# Reading a Minibinder's Interface, Swap by Swap

A phenylalanine stands on one of the target's strands, with a methionine beside it and charged side chains nearby. What should a binder lay across such a surface? Our target is a bacterial thiamine-binding protein domain-containing protein, and our binder is a helical miniprotein of 66 residues.

Target sequence: MAMVAVSISPIGTGETSVSHFVAEAERVLARYPALNYRLDPMFTTIEGDLSTIFAAIQEMHEALVAMGAKRLSTVIKIDDRRDVHHSMDEKVAAVLAKLNGEGASEWE

Starting binder: SESVLERAARLYREGELEKMSDDELFALRDELMDAFLEYLWDGDPRVEDARFLLRQIEAEIFRNNQ

Backbone model:
């Protein structure tokens, strides 16, 4: 499970408003029901499977280019917490296992 | 010392974002995005202030590059 902050910035469009680029990005993200997202102007937060997030970002790029963007500057910051101390599902499972007294092997 | 959130808020309040170079805006955005993701993961209410300030920084970058 990853949390991603992404900014896709069209460059040199000559436009003063981002609203139609934002609307197109929303249409792309609506096709990914497995992702949880919050789209804000010029800044999108996405939570879900990382490979699916990359696919959605790539599709957003293609959609904006199809709308006439000729240059995109994109920043992607990924917080992919896979260690056993940060996964909420793993933390809950570890707590339940301890409460149930399992003794098959020691915790790692 | 001043957190990146406090620094971004001060720069925004003082009207300094519009005076920053792209390199300075990129650096501020990068650091604030780290804080934003930490707040988001932890459920910290500061996440909304960070989100707002990130939007203002992105708007300046967009304006500068049109």
């Amino acid at each position: 499970m990853a949390m991603v902050a992404v900014s896709i910035s069209p460059i040199g469009t000559g436009e003063t408003s981002v609203s139609h680029f934002v609307a197109e990005a929303e249409r792309v993200l609506a096709r990914y029901p497995a992702l949880n997202y919050r789209l804000d102007p010029m800044f999108t937060t996405i939570e879900g499977d990382l490979s699916t997030i990359f696919a959605a970002i790539q599709e957003m790029h293609e959609a904006l280019v199809a709308m006439g963007a000729k240059r995109l500057s994109t920043v992607i910051k990924i917080d992919d917490r896979r260690d056993v101390h940060h996964s909420m599902d793993e933390k809950v499972a570890a707590v339940l296992a301890k409460l149930n007294g399992e003794g098959a092997s020691e915790w790692e | 010392s001043e957190s990146v959130l406090e620094r971004a808020a001060r720069l925004y309040r003082e009207g300094e974002l519009e005076k920053m170079s792209d390199d300075e805006l990129f650096a501020l955005r990068d650091e604030l995005m780290d804080a934003f993701l930490e707040y988001l993961w932890d459920g910290d209410p500061r996440v909304e202030d960070a989100r707002f300030l990130l939007r203002q920084i992105e708007a300046e970058i967009f304006r500068n590059n049109q």

Every structure and binding effect described here is a computational prediction, not a measurement. All swaps are in the binder, whose second and third helices face the target. Each mutant is built on, and compared with, the best design so far, which we call the reference.

## 1. Trp41→Phe

Problem: Trp41, in helix 2, packs against the target's Met3 and Arg81. Is Trp41→Phe predicted to make the binder stickier?

Solution: No, less sticky, and the mutant has no reliable docked position. Phenylalanine is smaller and lacks tryptophan's ring NH, so lost surface or lost hydrogen-bonding ability may be responsible.

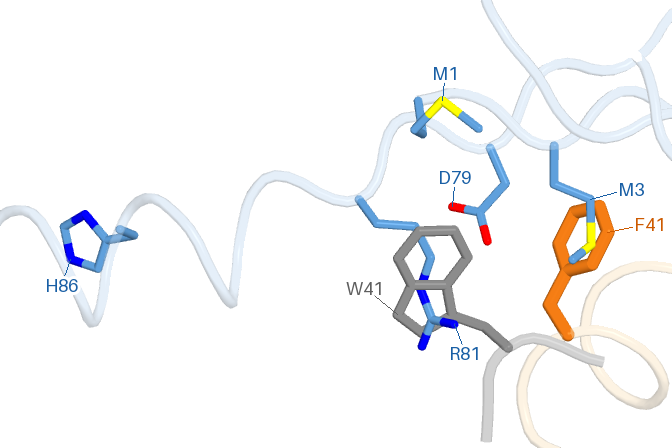
Trp41→Phe near the target's Met3 and Arg81, with the old side chain gray, the new one orange and target residues blue. These views use one predicted model apiece and draw its polar contacts as dashes; only those that persist from model to model count as bonds in the text.

## 2. Arg29→Gln and Glu38→His

Problem: In helix 2, Arg29 rests on the target's Val75, while Glu38 pairs with its Arg81 and lies near its like-charged Asp79. Is this mutant predicted to be a poorer binder?

Solution: Yes, poorer, with an uncertain placement. Glutamine shortens the reach toward Val75 and histidine gives up the negative charge, but we cannot separate their effects.

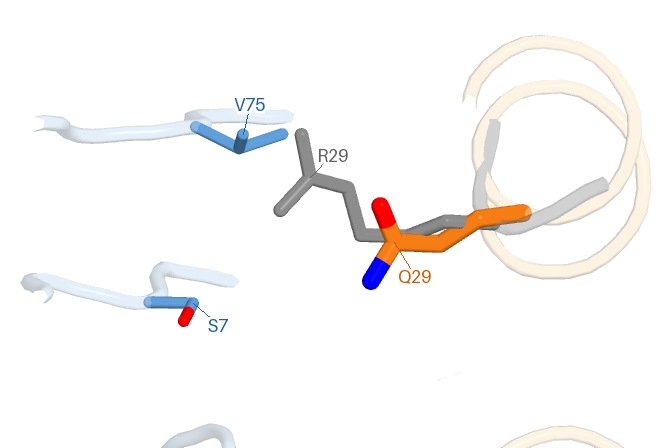
Arg29→Gln with the target's Ser7 and Val75.

## 3. Trp41→Tyr and Glu48→Asp

Problem: Trp41 lies on the target's Met3 and Arg81, and Glu48, in helix 3, forms a salt bridge with its Arg38. Does this mutant at least match the reference's predicted binding?

Solution: No, it falls short, and no dependable complex emerges. Both replacements keep the general chemistry but have less reach, which could matter at either position.

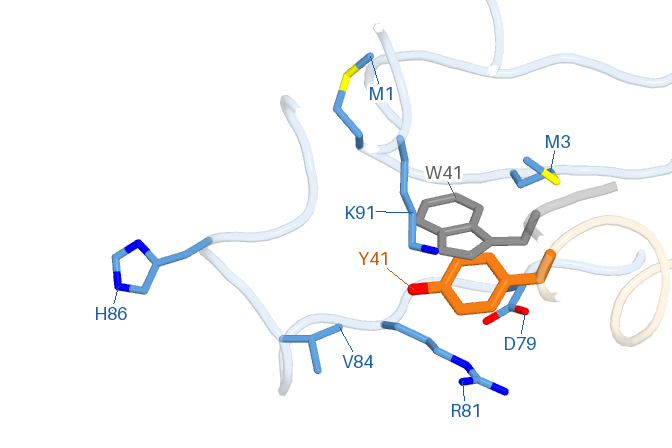
Trp41→Tyr near the target's Met3, Asp79 and Arg81.

## 4. Glu58→Phe

Problem: Glu58, in helix 3, hydrogen-bonds to the target's Ser7 and touches its Met42. Does phenylalanine make the modelled binder stickier?

Solution: No, about equally sticky, so the reference stays. The ring packs on the target's Ser7, Met42 and Phe43, but polar links disappear, including the salt bridge from binder Asp30 to target Lys77. Gains and losses plausibly cancel.

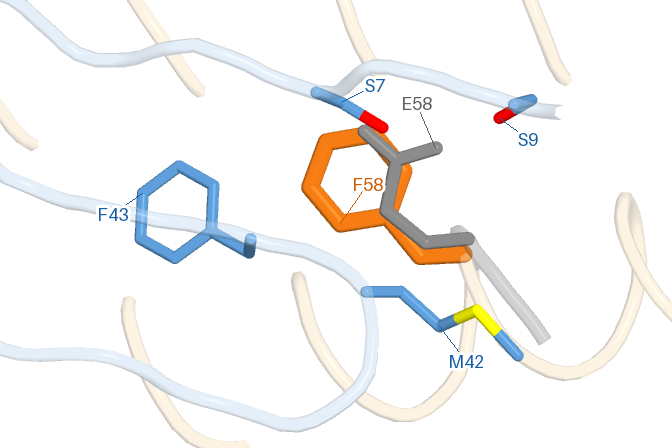
Glu58→Phe among the target's Ser7, Met42 and Phe43.

## 5. Arg55→Leu and Glu58→Ser

Problem: In helix 3, Arg55 leans on the target's Asp40, and Glu58 meets its Ser7 and Met42. Should we expect a poorer binder from these swaps?

Solution: No, an equivalent one, and we keep the reference. Leu55 touches the target's Asp40 and Phe43, while Ser58 retains only Met42. Added nonpolar contact may offset the lost hydrogen bond.

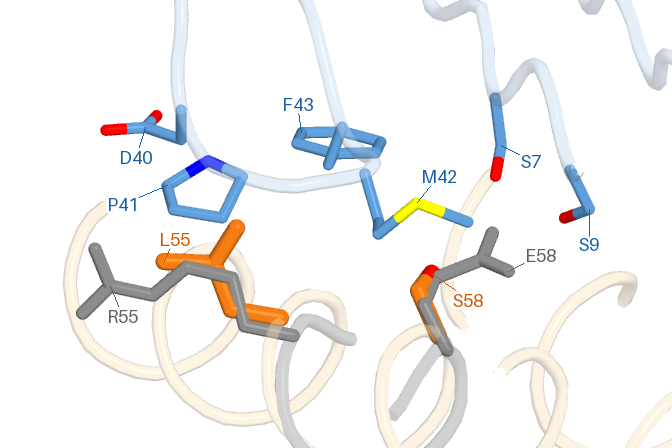
Arg55→Leu and Glu58→Ser with the target's Ser7, Asp40, Met42 and Phe43.

## 6. Trp41→Leu and Phe62→His

Problem: Trp41 covers the target's Met3 and Arg81, and Phe62, in helix 3, contacts its Pro10, Val18 and Met42. We want predicted binding at least as good as the reference's. Does this pair clear that bar?

Solution: No, it falls short, without a trustworthy binding mode. Every mutant lacking Trp41 has lost ground, which casts suspicion on the leucine without clearing the histidine.

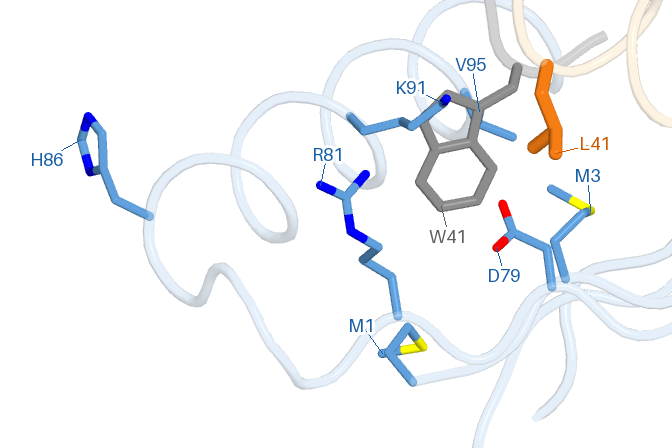
Trp41→Leu near the target's Met1, Met3 and Arg81.

## 7. Glu58→Trp and Asn65→Val

Problem: Glu58 touches the target's Ser7 and Met42. Farther along helix 3, Asn65 packs on the target's Ile11 and makes a backbone hydrogen bond with its Gly12. Do these swaps make the computed binder stickier?

Solution: No, less sticky, and its position is unresolved. Tryptophan may be too bulky here, or valine, a poor helix former, may disturb the backbone contact.

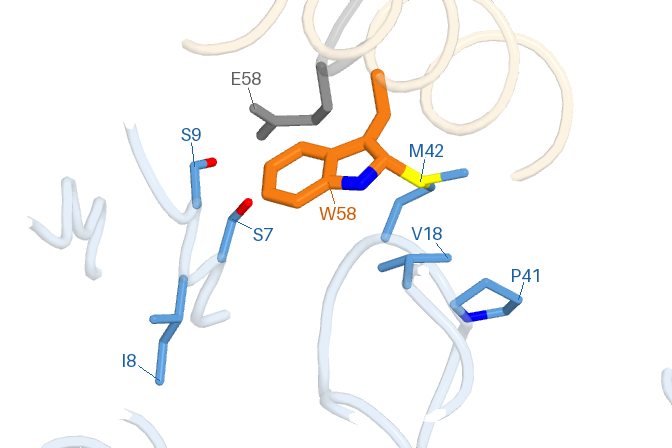
Glu58→Trp near the target's Ser7, Val18 and Met42.

## 8. Asp34→Ala and Glu58→Phe

Problem: Asp34, in helix 2, forms a salt bridge with the target's Lys77, and Glu58 bonds to its Ser7. Is this mutant a poorer binder in the prediction?

Solution: No, it is better, and both swaps enter the reference. Ala34 only grazes Lys77, while Phe58 again meets the target's Ser7, Met42 and Phe43. Phe58 alone made little difference, so alanine appears to tip the balance, at least in this pairing. Its preference for helices may outweigh the lost salt bridge.

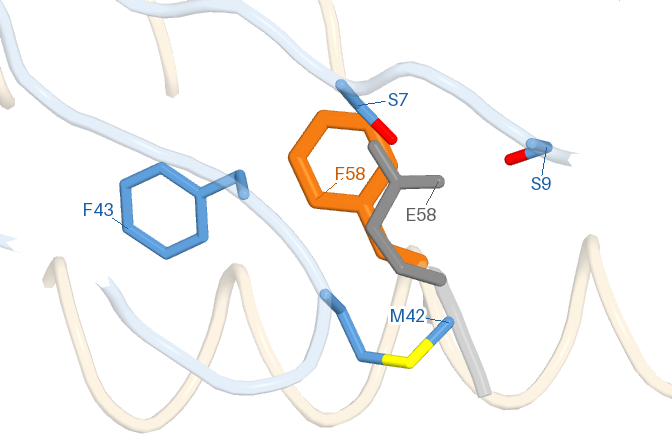
Glu58→Phe beside the target's Ser7, Met42 and Phe43.

## 9. Glu48→Tyr

Problem: Glu48 pairs with the target's Arg38. With tyrosine there, does predicted binding hold up to the reference?

Solution: No, it falls short, and the docking is unreliable. A neutral ring cannot form the salt bridge. Since the mutant carrying the shorter Asp48 also declined, both charge and reach may count.

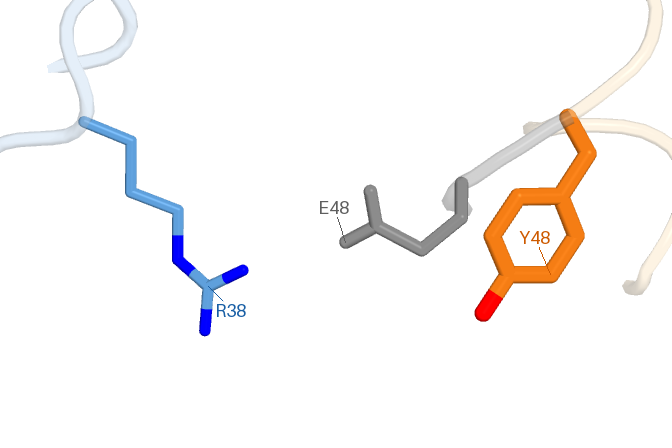
Glu48→Tyr with the target's Arg38.

## 10. Leu53→Gln and Ala59→Met

Problem: In helix 3, Leu53 has no lasting target contact, and Ala59 touches the target's Met42. Are these swaps expected to make the binder stickier?

Solution: Yes, stickier, and both are carried forward. Met59 extends across the target's Val18, Pro41 and Met42, while Gln53 stays clear of the target. A flexible nonpolar chain suits that greasy patch, though neither swap is tested alone.

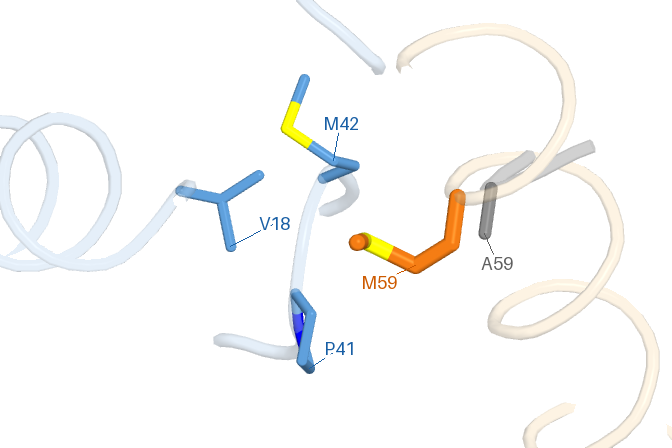
Ala59→Met with the target's Val18, Pro41 and Met42.

## 11. Phe62→His

Problem: Phe62 now contacts the target's Pro10, Glu15, Val18, Phe21 and Met42. Does histidine give a poorer binder in the model?

Solution: No, a better one, which becomes the reference. His62 keeps only Val18 and Met42, while the binder's distant Trp41 gains the target's Ala2 and His86. The local contacts do not explain the gain; perhaps the binder settles differently. This also strengthens our suspicion of Leu41 in mutant 6, although that background differed.

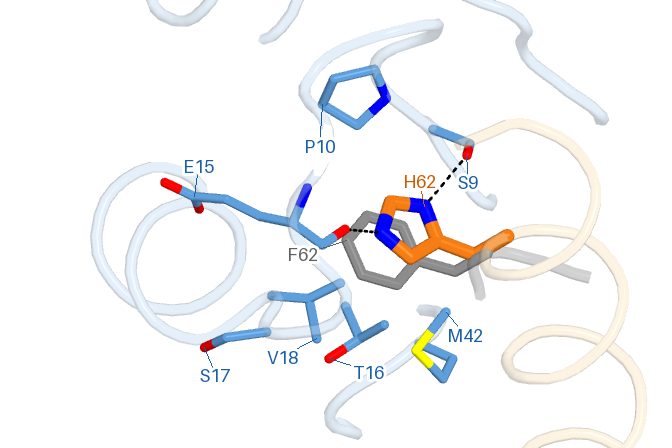
Phe62→His near the target's Pro10, Glu15, Val18 and Met42.

## 12. Arg55→Gln and Phe58→Tyr

Problem: Arg55 now forms a salt bridge with the target's Asp40 and touches its Pro41, and Phe58 lies on its Ser7, Met42 and Phe43. Does this mutant reach the reference's level of predicted binding?

Solution: No, it falls far short. Tyr58 keeps the same partners, but Gln55 trades the salt bridge for a hydrogen bond to the target's Met42 backbone. Elsewhere, binder Leu37 loses target Met3. The missing charge or the added hydroxyl could be shifting the fit.

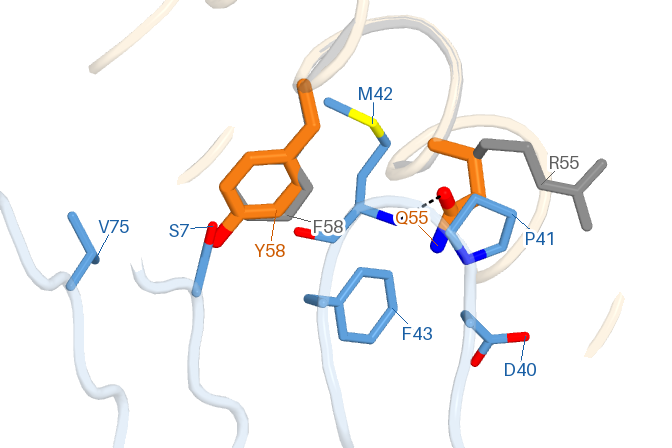
Arg55→Gln and Phe58→Tyr near the target's Asp40, Met42 and Phe43, with the old binder laid onto the new pose.

## 13. Glu38→Asp

Problem: Glu38 now only brushes the target's Asp79 and Arg81. Is a shorter acid predicted to make the binder stickier?

Solution: No, far less sticky. Asp38 puts its charge close to Asp79, and the binder's Trp41 loses a hydrogen bond to that residue's backbone. Repulsion may unsettle the tryptophan's site.

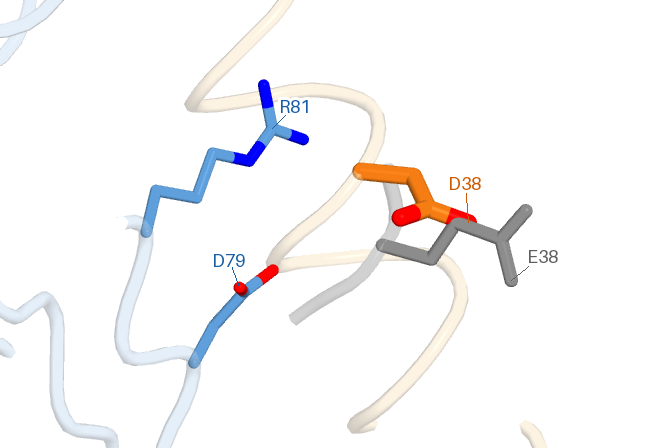
Glu38→Asp with the target's Asp79 and Arg81.

## 14. Leu37→Gln and Arg51→Glu

Problem: Leu37, in helix 2, nestles among the target's Met3, Ala5, Lys77 and Asp79. Arg51, in helix 3, packs on the target's Phe43 and like-charged Arg38, and hydrogen-bonds to its Thr45. Is the mutant a poorer binder by prediction?

Solution: Yes, far poorer, with no convincing placement. Glutamine brings a polar group into close packing, and glutamate lacks arginine's reach and hydrogen-bond donors. Either could outweigh any attraction to Arg38.

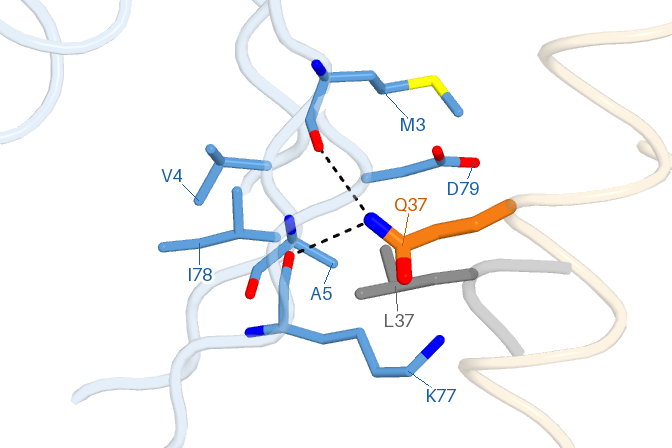
Leu37→Gln among the target's Met3, Ala5, Lys77 and Asp79.

## 15. Met33→Lys and Asp42→Pro

Problem: In helix 2, Met33 packs on the target's Ala5, Val75 and Lys77, and Asp42 pairs with its Arg81. We need modelled binding no weaker than the reference's. Do these swaps deliver it?

Solution: No, they miss by a wide margin, leaving the complex ill defined. Lysine brings positive charge toward Lys77, while proline removes an acid and may distort the helix. Both are plausible causes.

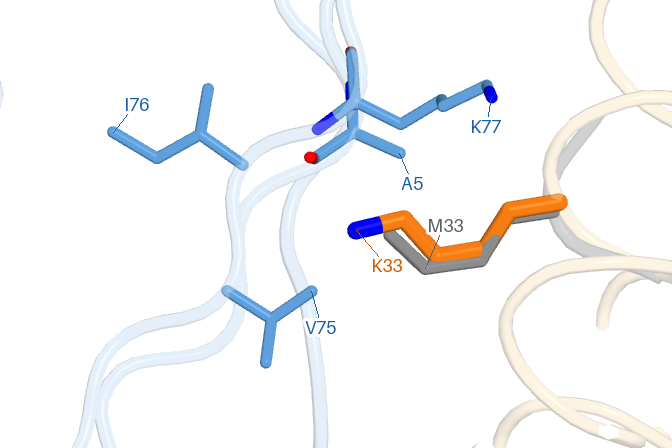
Met33→Lys near the target's Ala5, Val75 and Lys77, with the mutant laid onto the earlier design's pose.

## 16. Arg55→Lys

Problem: Arg55 pairs with the target's Asp40 and rests on its Pro41. Does lysine make the binder stickier in the calculation?

Solution: No, less sticky. Lys55 touches the target's Asp40 and Phe43 but forms no salt bridge, so arginine's geometry seems to matter beyond its charge. Leucine was tolerated in mutant 5, but that reference had no such bridge to lose.

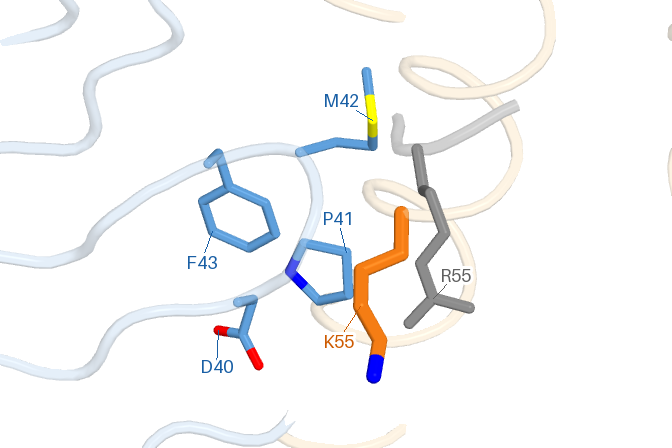
Arg55→Lys with the target's Asp40, Pro41 and Phe43.

## 17. Phe36→Leu

Problem: Phe36, in helix 2, sits against the target's Phe43 and Thr45. Is the leucine mutant predicted to be a poorer binder?

Solution: No, it is far better, and becomes the reference. Leu36 keeps Phe43, while binder Leu37 gains target Val4 and binder Leu40 gains target Thr45. The smaller side chain probably lets the helix settle closer to the strands.

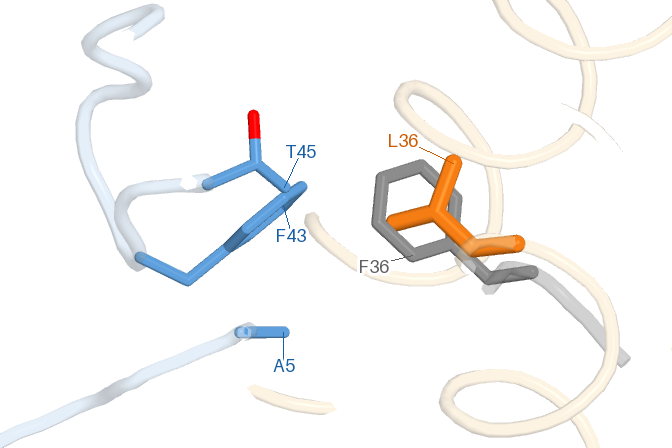
Phe36→Leu with the target's Ala5, Phe43 and Thr45.

## 18. Asp42→Glu and Leu54→Arg

Problem: Asp42 pairs with the target's Arg81, and Leu54, in helix 3, packs on its Phe43. Does this mutant equal or surpass the reference in predicted binding?

Solution: No, it falls far short and cannot be placed with confidence. Burying arginine against Phe43 is a likely cost, but the longer acid may also misalign the salt bridge.

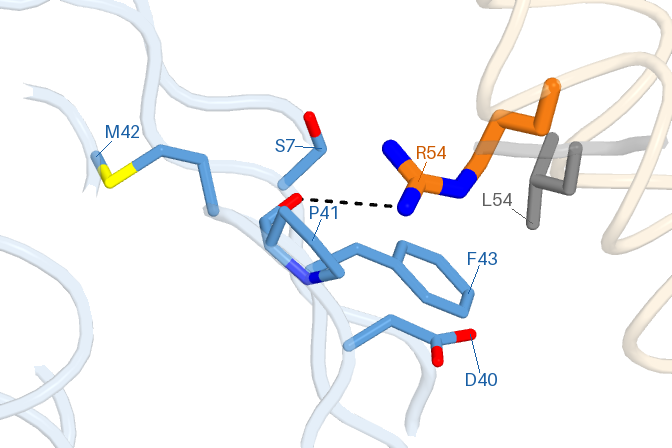
Leu54→Arg near the target's Asp40, Met42 and Phe43.

## What the target wants

The best design is mutant 17, carrying Asp34→Ala, Phe36→Leu, Leu53→Gln, Glu58→Phe, Ala59→Met and Phe62→His. It is predicted to bind far better than the start, with a confidently modelled interface.

Final binder: SESVLERAARLYREGELEKMSDDELFALRDELMAALLEYLWDGDPRVEDARFQLRQIFMEIHRNNQ

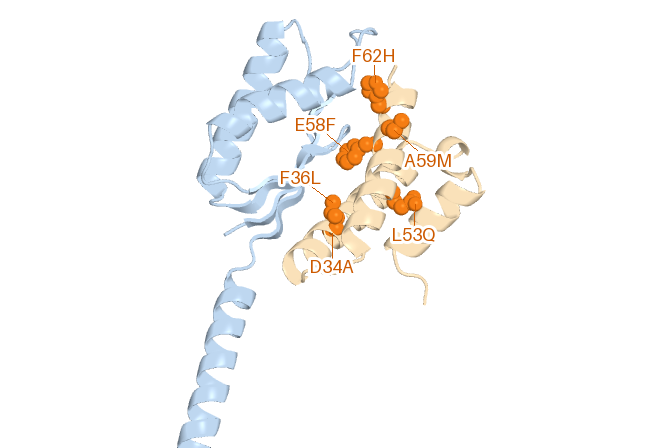
The final complex, with the target pale blue, the binder pale orange and side chains that differ from the start as orange spheres.

The predictions favor a nonpolar center that fits without crowding. The binder's Leu36, Leu54 and Phe58 surround the target's Phe43, and binder Met59 rests on target Met42. Binder Met33, Leu37 and Leu40 cover the strands around the target's Met3, Ala5, Thr45 and Val75. Binder position 41 prefers tryptophan, which packs on the target's Met3 and Arg81 and hydrogen-bonds to its Asp79.

Around that center, the favored design pairs binder Asp42 with target Arg81, binder Glu48 with target Arg38, and binder Arg55 with target Asp40, while binder Arg51 bonds to target Thr45. Extra contacts are not always rewarded: the design improves with alanine at binder position 34 and histidine at 62.

In the binder, the predictions argue against a smaller residue at 41, phenylalanine at 36, aspartate at 38, tyrosine at 48 and lysine at 55. They also discourage polar or charged side chains at 33, 37 and 54, though that evidence comes only from paired swaps.